Designing an antibody against a staphylococcal BRO-N protein

The target was a BRO-N domain-containing protein from Staphylococcus.

Target sequence: MIKQIFNDKEIRFIEKEDEYWAVAGDVAKVLGYSHTPHMTRLLDESEKAVHNVVTVKGKQNAVIILEIGIYEAIWNSRRDEAQEF

Starting antibody Fv, numbered sequentially along each chain: VH: QVQLVQSGAEVKKPGSSVKVSCKASGYTFKRQLINWVRQAPGQGLEWMGRVLLSRGGPDYAEKFKKRVTITADKSTSTAYMELSSLRSEDTAVYYCARFRWGSYRSVYWGQGTLVTVSS VL: EIVLTQSPDFQSVTPKEKVTITCSANSAVVFFYWYQQKPDQSPKLWVHGATKLASGVPSRFSGSGSGTDFTLTINSLEAEDAATYYCHHGDFFYVTFGGGTKVEIK

Predicted complex (target, then binder):
């Protein structure tokens, strides 16, 4: 598991089959989504998976997303903000 | 295999604009992130920006933000980079590239497009 | 903003000698790569994940380091290794390249 700081928030990355996947909940926090499923429901199935992640409370299943899914989430966040206005 | 094929070399006068194209072949993927990188003669690689073919919506390096326009035509799997108000220091080879952090299987570079800005 | 600083800018090295290229980041980076570029060619992925050689890269090359300090090493320089080497970081906020290190045969 690899961790990188973005805007004072940590994103966890999982190496899987020579690719890095981000923990979706961490990405949602950085992007300001109130609930992770609001971010991930718009992503293609090939861009997300479920992975067992070690937390302070033990191992839990978490959604992970590929790089392209992060870019799509960024664009969806900008679109949602415009529509809310 | 995926290939990135760029438009041909161009000679431009100062003050004009140039538009370079980058076509992705092997075209079953709607969701490609195309980056633009330039290299002046004898100089290093300089990232300019990127676009998601399926959505457009470019992301620009701050240095180029006011002069570059990056667009995509998802129906033809083609990305475009337009640089305006050309100066002699804009003489460079312009590359498009598809690379993803964490994956070496998805690293592809176009052949490069030489843009020469001279009077 | 992420800045990668490569050293040295240039090396002229006797064949069979060791080449060491360094790259320092102004803050810790995780996604780190080395590219090789020969004249009139597109860059080629050489090392990914800081330490993993790309397909077809000779075993005389090695990558090492993590965080802010990274090294590319050529254990015994061959003629075909004369090229410019770039370090690179890219994520969804920052994309940057080092200034490059040109390696020539003495």
């Amino acid at each position: 598991m690899i961790k990188q700081i973005f805007n004072d928030k940590e994103i966890r990355f999982i190496e899987k089959e020579d690719e890095y996947w981000a923990v979706a909940g961490d990405v949602a926090k950085v992007l300001g989504y109130s609930h992770t499923p609001h971010m991930t429901r718009l992503l293609d199935e090939s861009e997300k998976a479920v992975h067992n992640v070690v937390t302070v409370k033990g191992k839990q299943n978490a959604v992970i997303i590929l790089e392209i899914g992060i870019y799509e989430a960024i664009w969806n966040s900008r679109r949602d903000e415009a529509q809310e206005f | 295999q995926v290939q990135l094929v760029q438009s041909g070399a161009e000679v431009k006068k100062p003050g004009s604009s140039v538009k370079v194209s980058c076509k992705a072949s092997g075209y079953t993927f709607k969701r490609q992130l195309i980056n633009w990188v330039r290299q002046a003669p004898g100089q290093g690689l300089e990232w300019m920006g990127r676009v998601l073919l399926s959505r457009g919506g470019p992301d620009y390096a701050e240095k180029f933000k006011k002069r570059v326009t990056i667009t995509a035509d998802k129906s033809t799997s083609t990305a475009y980079m337009e640089l305006s108000s050309l100066r002699s220091e804009d003489t460079a080879v312009y590359y498009c590239a598809r690379f993803r952090w964490g994956s070496y299987r998805s690293v592809y570079w176009g052949q490069g497009t030489l843009v020469t800005v001279s009077s | 903003e992420i800045v990668l600083t490569q050293s040295p800018d240039f090396q002229s090295v006797t064949p069979k000698e060791k080449v060491t290229i360094t790259c320092s980041a102004n803050s810790a980076v995780v996604f780190f790569y080395w590219y090789q570029q020969k004249p009139d060619q597109s860059p080629k992925l050489w090392v990914h994940g800081a330490t993993k050689l790309a397909s077809g890269v000779p075993s005389r090359f090695s990558g090492s380091g993590s965080g802010t300090d990274f090294t590319l090493t050529i254990n015994s320089l061959e003629a075909e290794d004369a090229a410019t080497y770039y370090c690179h970081h890219g994520d969804f906020f920052y994309v940057t390249f080092g200034g490059g290190t040109k390696v020539e045969i003495k």

Every structure and binding outcome here was computed rather than measured.

Round 1 changed G to M at heavy-chain position 57, where the glycine backbone had hydrogen-bonded to target W75. Predicted binding moved upward, and the variant became the current lead. Methionine lay against target I74, W75 and R78. Its long, flexible side chain probably covered nonpolar surface that glycine could not reach.

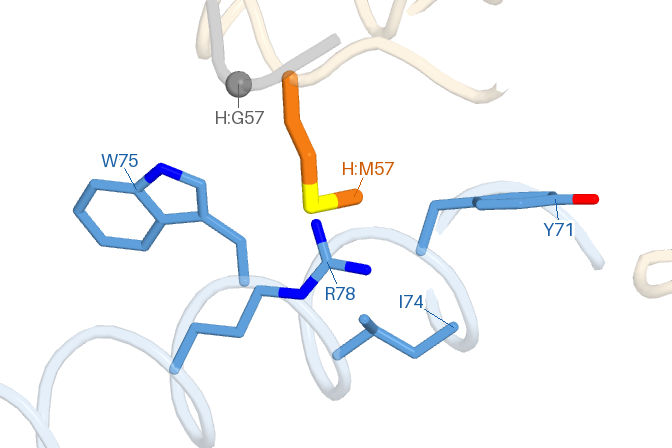
Heavy-chain G to M at position 57 near target I74, W75 and R78, with the old side chain in gray, the new in orange and target residues in blue. Each close-up shows one of several predicted models, with close polar atoms joined by dashes; the text follows the consensus of the predictions, so the two can differ.

Round 2 paired S to G at heavy-chain position 103 with V to L at light-chain position 29. The serine had hydrogen-bonded to target E19, and the valine had grazed target Q4. For predicted binding, the pair was neutral and was not kept. Glycine only brushed target E19 and Y20, and leucine stayed peripheral, suggesting that the serine's bond mattered little.

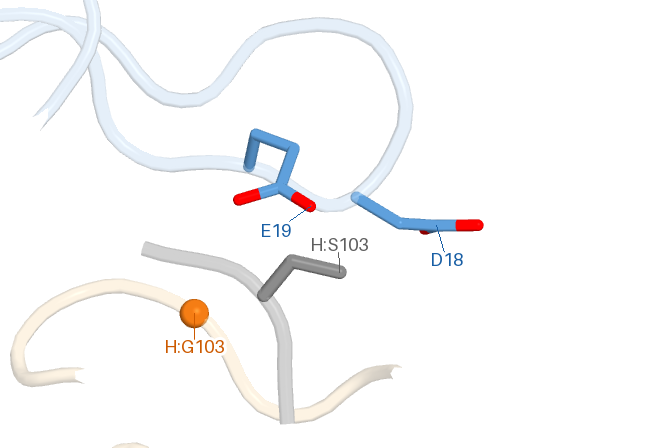
Heavy-chain S to G at position 103, with target D18 and E19.

Round 3 made two heavy-chain substitutions, M to A at position 57 and G to S at position 102. The methionine had covered target I74, W75 and R78, while the glycine had shared a backbone hydrogen bond with target Y20. Modelling left the binder about as potent as the current lead, which stayed. Alanine reached only W75, whereas serine kept the backbone bond and added hydrogen bonds to target E67. A loss and a gain may have cancelled.

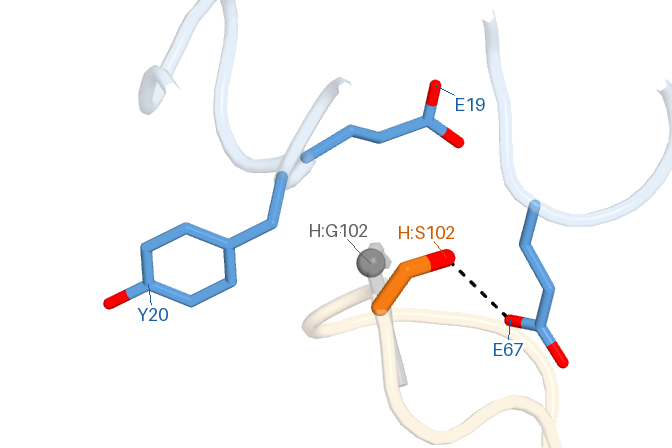
Heavy-chain G to S at position 102, with target E19, Y20 and E67.

Round 4 changed R to H at heavy-chain position 55, which had formed a salt bridge with target E72 and rested on target W75. The variant was predicted to bind about as strongly and was set aside. Histidine hydrogen-bonded to E72 and still met W75, so a polar side chain with a flat face apparently sufficed.

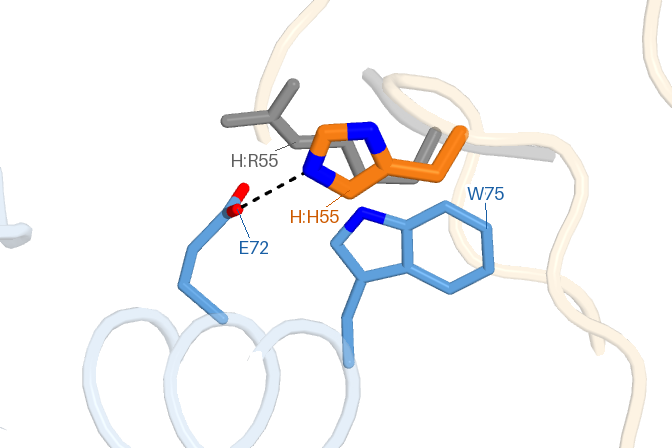
Heavy-chain R to H at position 55, with target E72 and W75.

Round 5 changed L to G at heavy-chain position 52, which had nestled against target I68, Y71 and E72. Predicted binding moved downward, and the variant was dropped. Glycine made no lasting contact, and nearby heavy-chain R55 and M57 also lost contacts. The leucine had probably both filled space against the target helix and supported its own loop.

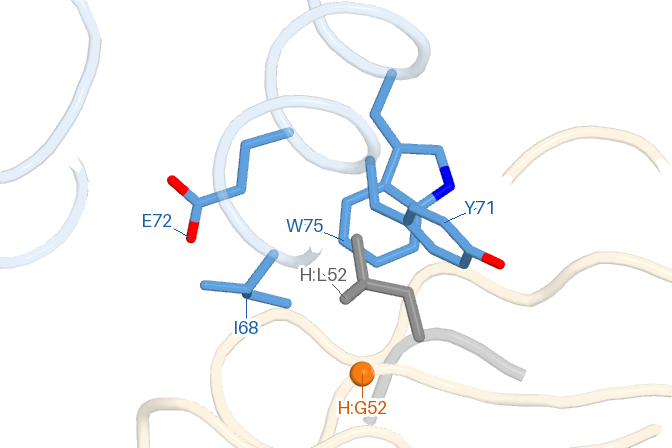
Heavy-chain L to G at position 52, with target I68, Y71, E72 and W75.

Round 6 combined R to N at heavy-chain position 105 with A to I at light-chain position 28. The arginine had formed a salt bridge with target D18, and the alanine had skimmed target Q4. The combination was neutral for modelled binding and was not retained. Asparagine let go of D18, while isoleucine remained marginal. That salt bridge seemed dispensable, as bridges exposed to water often are.

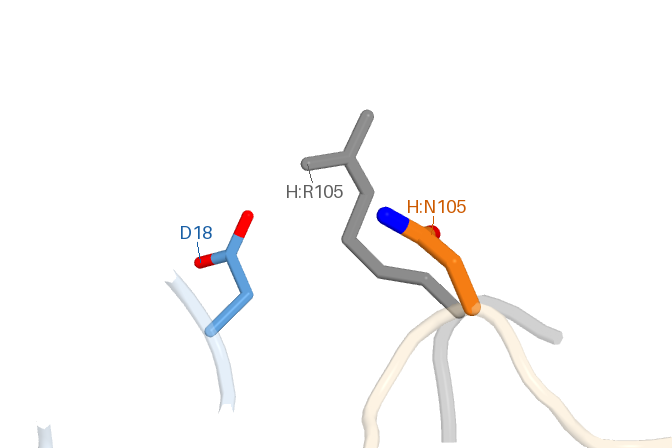
Heavy-chain R to N at position 105, with target D18.

Round 7 changed L to A at heavy-chain position 33 and F to M at light-chain position 92. The leucine had touched target Y71, and the phenylalanine had sat among target F6, I11, I70 and Y71. Predicted potency matched that of the current lead, which stood. Alanine still reached Y71, and methionine met target I11, I70 and I74, suggesting that this hydrophobic patch accepted more than one shape.

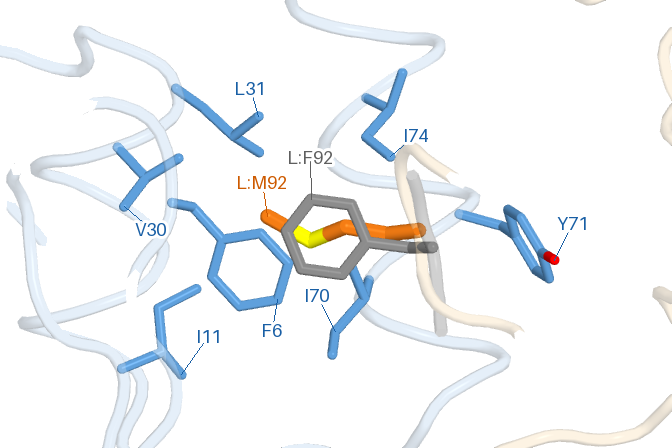
Light-chain F to M at position 92, with target F6, I11, I70, Y71 and I74.

Round 8 joined R to Y at heavy-chain position 105 with F to L at light-chain position 31. The arginine had paired with target D18, and the phenylalanine had leaned on target F13 and Y20. The variant was expected to bind less strongly and was discarded. Tyrosine found no stable partner, and leucine merely grazed target Q4. Since losing the D18 bridge had been tolerated in round 6, the missing aromatic packing was the likelier cause, though neither substitution was tested alone.

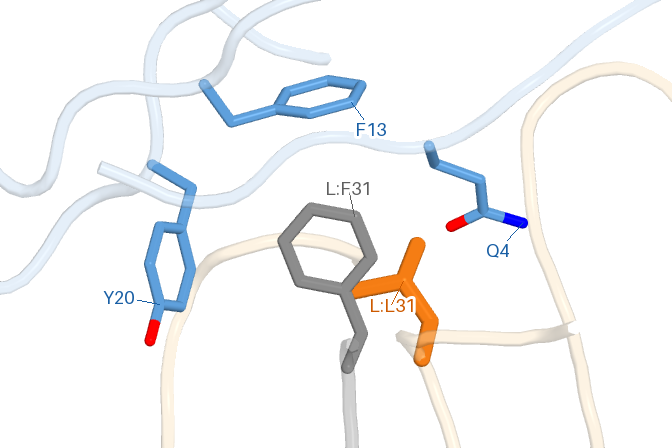
Light-chain F to L at position 31, with target Q4, F13 and Y20.

Round 9 changed W to T at heavy-chain position 101, which had packed against target F13, E67 and I70 and hydrogen-bonded to E67. Computed binding went down, so tryptophan stayed. Threonine only touched E67, without the hydrogen bonds. It was probably too small to replace a ring system that offered both broad nonpolar surface and a hydrogen-bond donor.

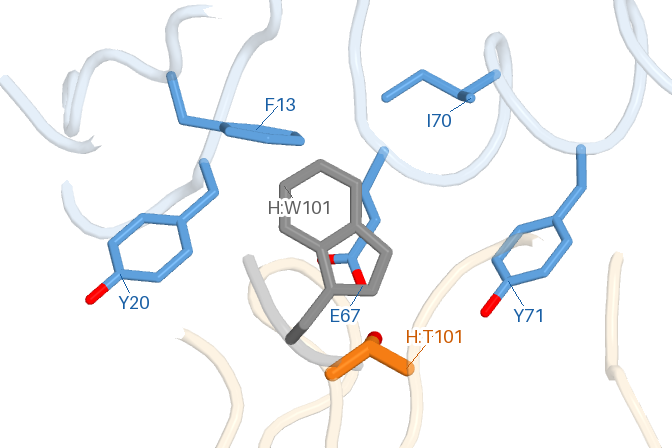
Heavy-chain W to T at position 101, with target F13, E67 and I70.

Round 10 combined G to S at heavy-chain position 102 with V to I at light-chain position 29. The glycine had bonded to the target Y20 backbone, and the valine had brushed target Q4. For predicted binding, the pair was beneficial, and both entered the current lead. Serine kept the backbone bond and added hydrogen bonds to target E19 and E67, while isoleucine remained at the edge. A small hydroxyl between acidic residues was a plausible explanation, consistent with round 3, but serine was never tested by itself.

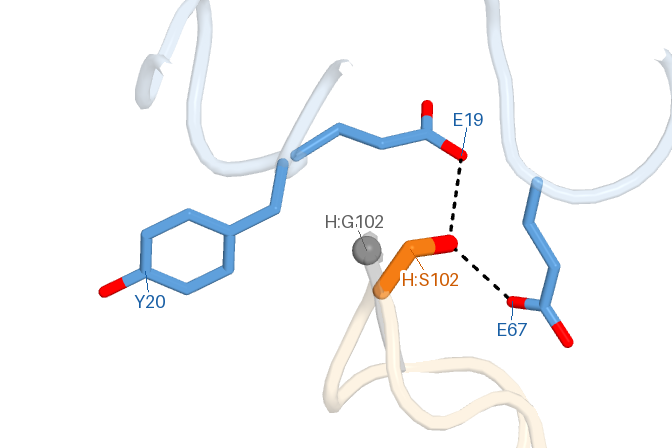
Heavy-chain G to S at position 102, with target E19, Y20 and E67.

Round 11 made heavy-chain substitutions R to L at position 50 and S to K at position 102. The arginine had hydrogen-bonded to target Y71, and the serine to target E19, Y20 and E67. The model rendered this binder less potent than the current lead, and it was dropped. Leucine touched Y71 without bonding, while lysine traded the serine's hydrogen bonds for a salt bridge to target E15. Either loss could have been responsible.

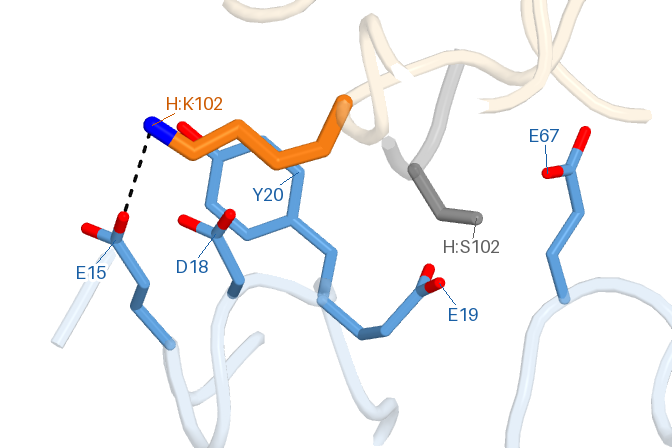
Heavy-chain S to K at position 102, with target E15, E19, Y20 and E67.

Round 12 changed W to L at heavy-chain position 101 and Y to K at heavy-chain position 104. The tryptophan had engaged target F13, E67, I70 and Y71, and the tyrosine had touched target D18. The variant was predicted to bind less strongly and was not kept. Leucine held only E67, lysine made no persistent contact, and heavy-chain S102 lost its backbone bond to target Y20. Given round 9, removing tryptophan probably accounted for at least part of the decline.

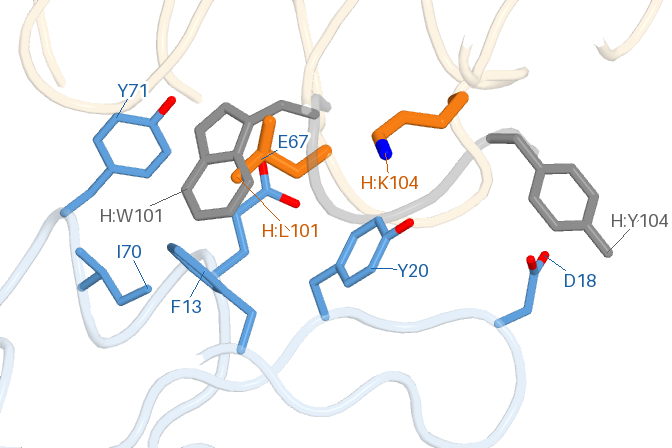
Heavy-chain W to L at position 101 and Y to K at position 104, with target F13, D18, E67, I70 and Y71.

Round 13 paired R to V at heavy-chain position 50 with I to V at light-chain position 29. The arginine had bonded to and packed against target Y71, and the isoleucine had skimmed target Q4. Predicted binding fell, leaving the current lead in place. Heavy-chain V50 no longer held Y71, and heavy-chain L52 lost it too, while light-chain V29 still grazed Q4. Poorer coverage of Y71 may have been the cause, although the light-chain reversal could have contributed.

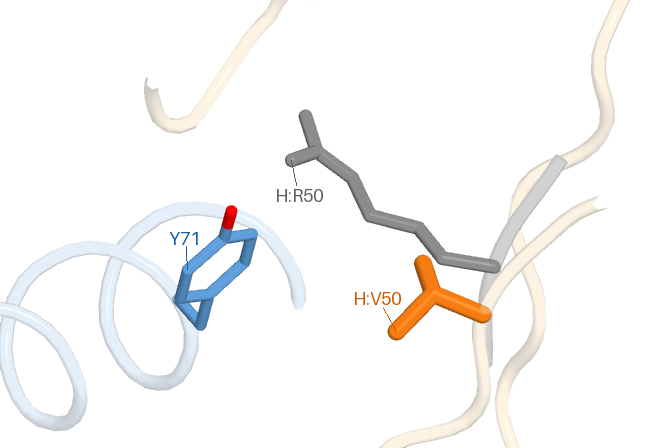
Heavy-chain R to V at position 50, with target Y71.

Round 14 made heavy-chain substitutions R to E at position 50 and L to F at position 52, where both old residues had contacted target Y71. Together they were neutral for computed binding and were not adopted. Glutamate only brushed Y71, but phenylalanine spread across target I68, Y71 and E72. The larger ring may have compensated, since in rounds 11 and 13 position 52 had lost Y71 when the arginine was replaced.

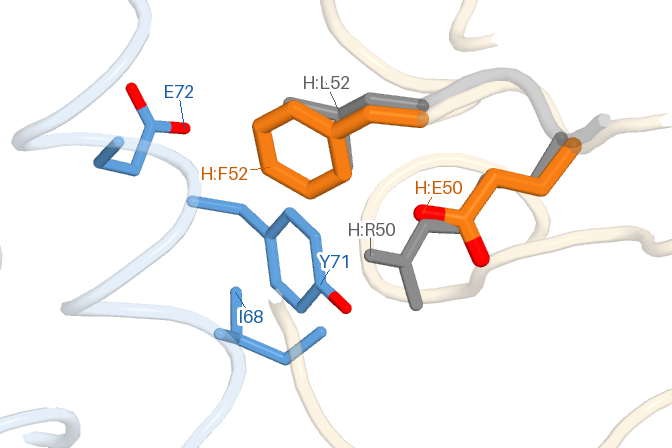
Heavy-chain R to E at position 50 and L to F at position 52, with target I68, Y71 and E72.

Round 15 changed F to R at heavy-chain position 99, which had no stable contact with the target. Predicted potency dropped below that of the current lead, so phenylalanine stayed. Arginine made no lasting contact either, leaving no direct explanation. Heavy-chain W101 lost its backbone bond to target E67, hinting that the phenylalanine had helped shape the loop.

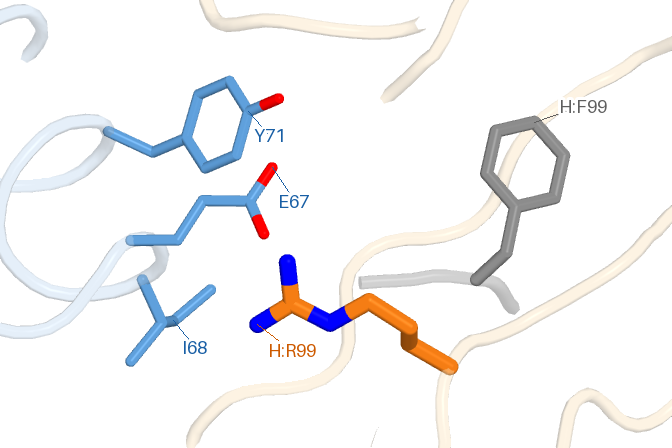
Heavy-chain F to R at position 99, with the old binder laid onto the new pose near target E67, I68 and Y71.

Round 16 changed F to D at light-chain position 93, which had rested on target F6 and N7. The variant was expected to bind about as strongly and was set aside. Aspartate still touched F6. Tolerance of so different a side chain suggested a partly exposed position.

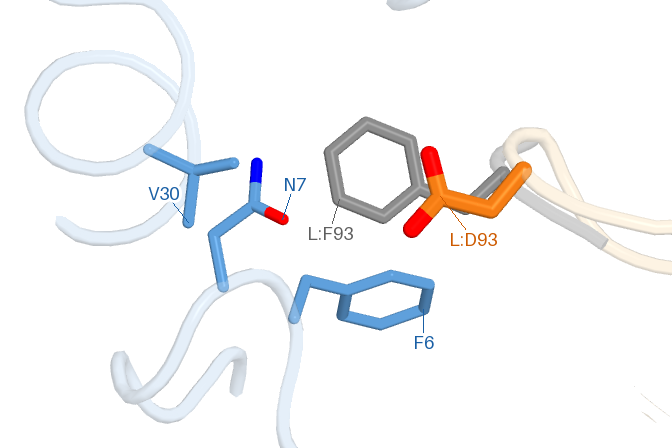
Light-chain F to D at position 93, with target F6 and N7.

Round 17 made heavy-chain substitutions R to K at position 31 and L to M at position 52. The arginine had formed salt bridges with target D44 and E47 and touched target I68, while the leucine had met target Y71. Predicted binding rose, and both were carried forward. Lysine kept the arginine's contacts and added a salt bridge to target E72, and methionine spanned I68, Y71 and E72. Better charge pairing, fuller packing or both could have helped.

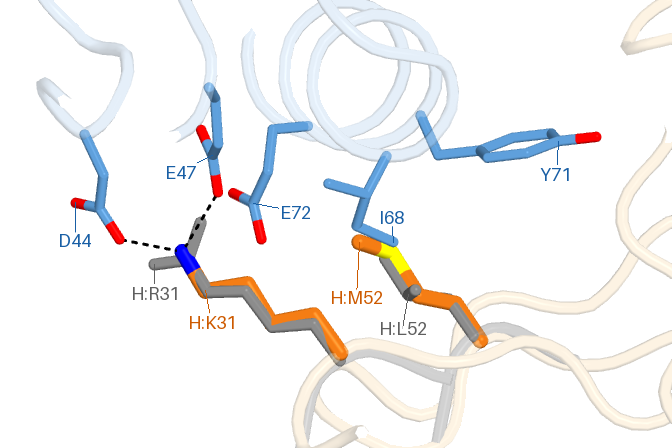
Heavy-chain R to K at position 31 and L to M at position 52, with target D44, E47, I68, Y71 and E72.

That variant was the best overall, carrying heavy-chain K31, M52, M57 and S102 and light-chain I29. Its predicted binding was far better than the starting design's, though confidence in the modelled interface was only moderate.

Final sequence: VH: QVQLVQSGAEVKKPGSSVKVSCKASGYTFKKQLINWVRQAPGQGLEWMGRVMLSRGMPDYAEKFKKRVTITADKSTSTAYMELSSLRSEDTAVYYCARFRWSSYRSVYWGQGTLVTVSS VL: EIVLTQSPDFQSVTPKEKVTITCSANSAIVFFYWYQQKPDQSPKLWVHGATKLASGVPSRFSGSGSGTDFTLTINSLEAEDAATYYCHHGDFFYVTFGGGTKVEIK

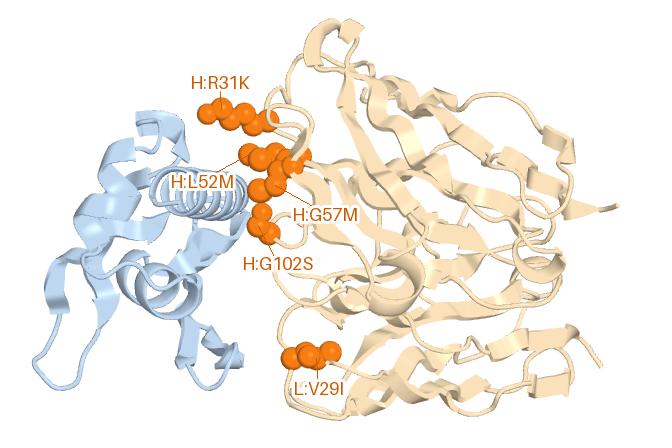
The whole final complex, with the target in pale blue, the binder in pale orange and side chains that differ from the start as orange spheres.

The predictions favored close packing along the target's helical surface from E67 to R78. The clearest evidence supported tryptophan at heavy-chain position 101 against target F13, E67 and I70, a substantial hydrophobic residue at heavy-chain position 52 against target Y71, and methionine at heavy-chain position 57 over target I74 and W75. Paired substitutions more tentatively supported an aromatic at light-chain position 31 against target F13 and Y20, and a large nonpolar residue at light-chain position 92 near target I11 and I70.

Among polar contacts, the favored designs had serine at heavy-chain position 102 between target E19 and E67, a positive charge at heavy-chain position 31 facing target D44, E47 and E72, and arginine at heavy-chain position 50 on target Y71, though none was tested alone. Heavy-chain positions 55, 103 and 105 and light-chain position 93 appeared more forgiving. The predictions argued against shrinking heavy-chain W101, leaving glycine at heavy-chain position 52, shortening heavy-chain R50 without other cover for target Y71, and replacing heavy-chain F99 with arginine.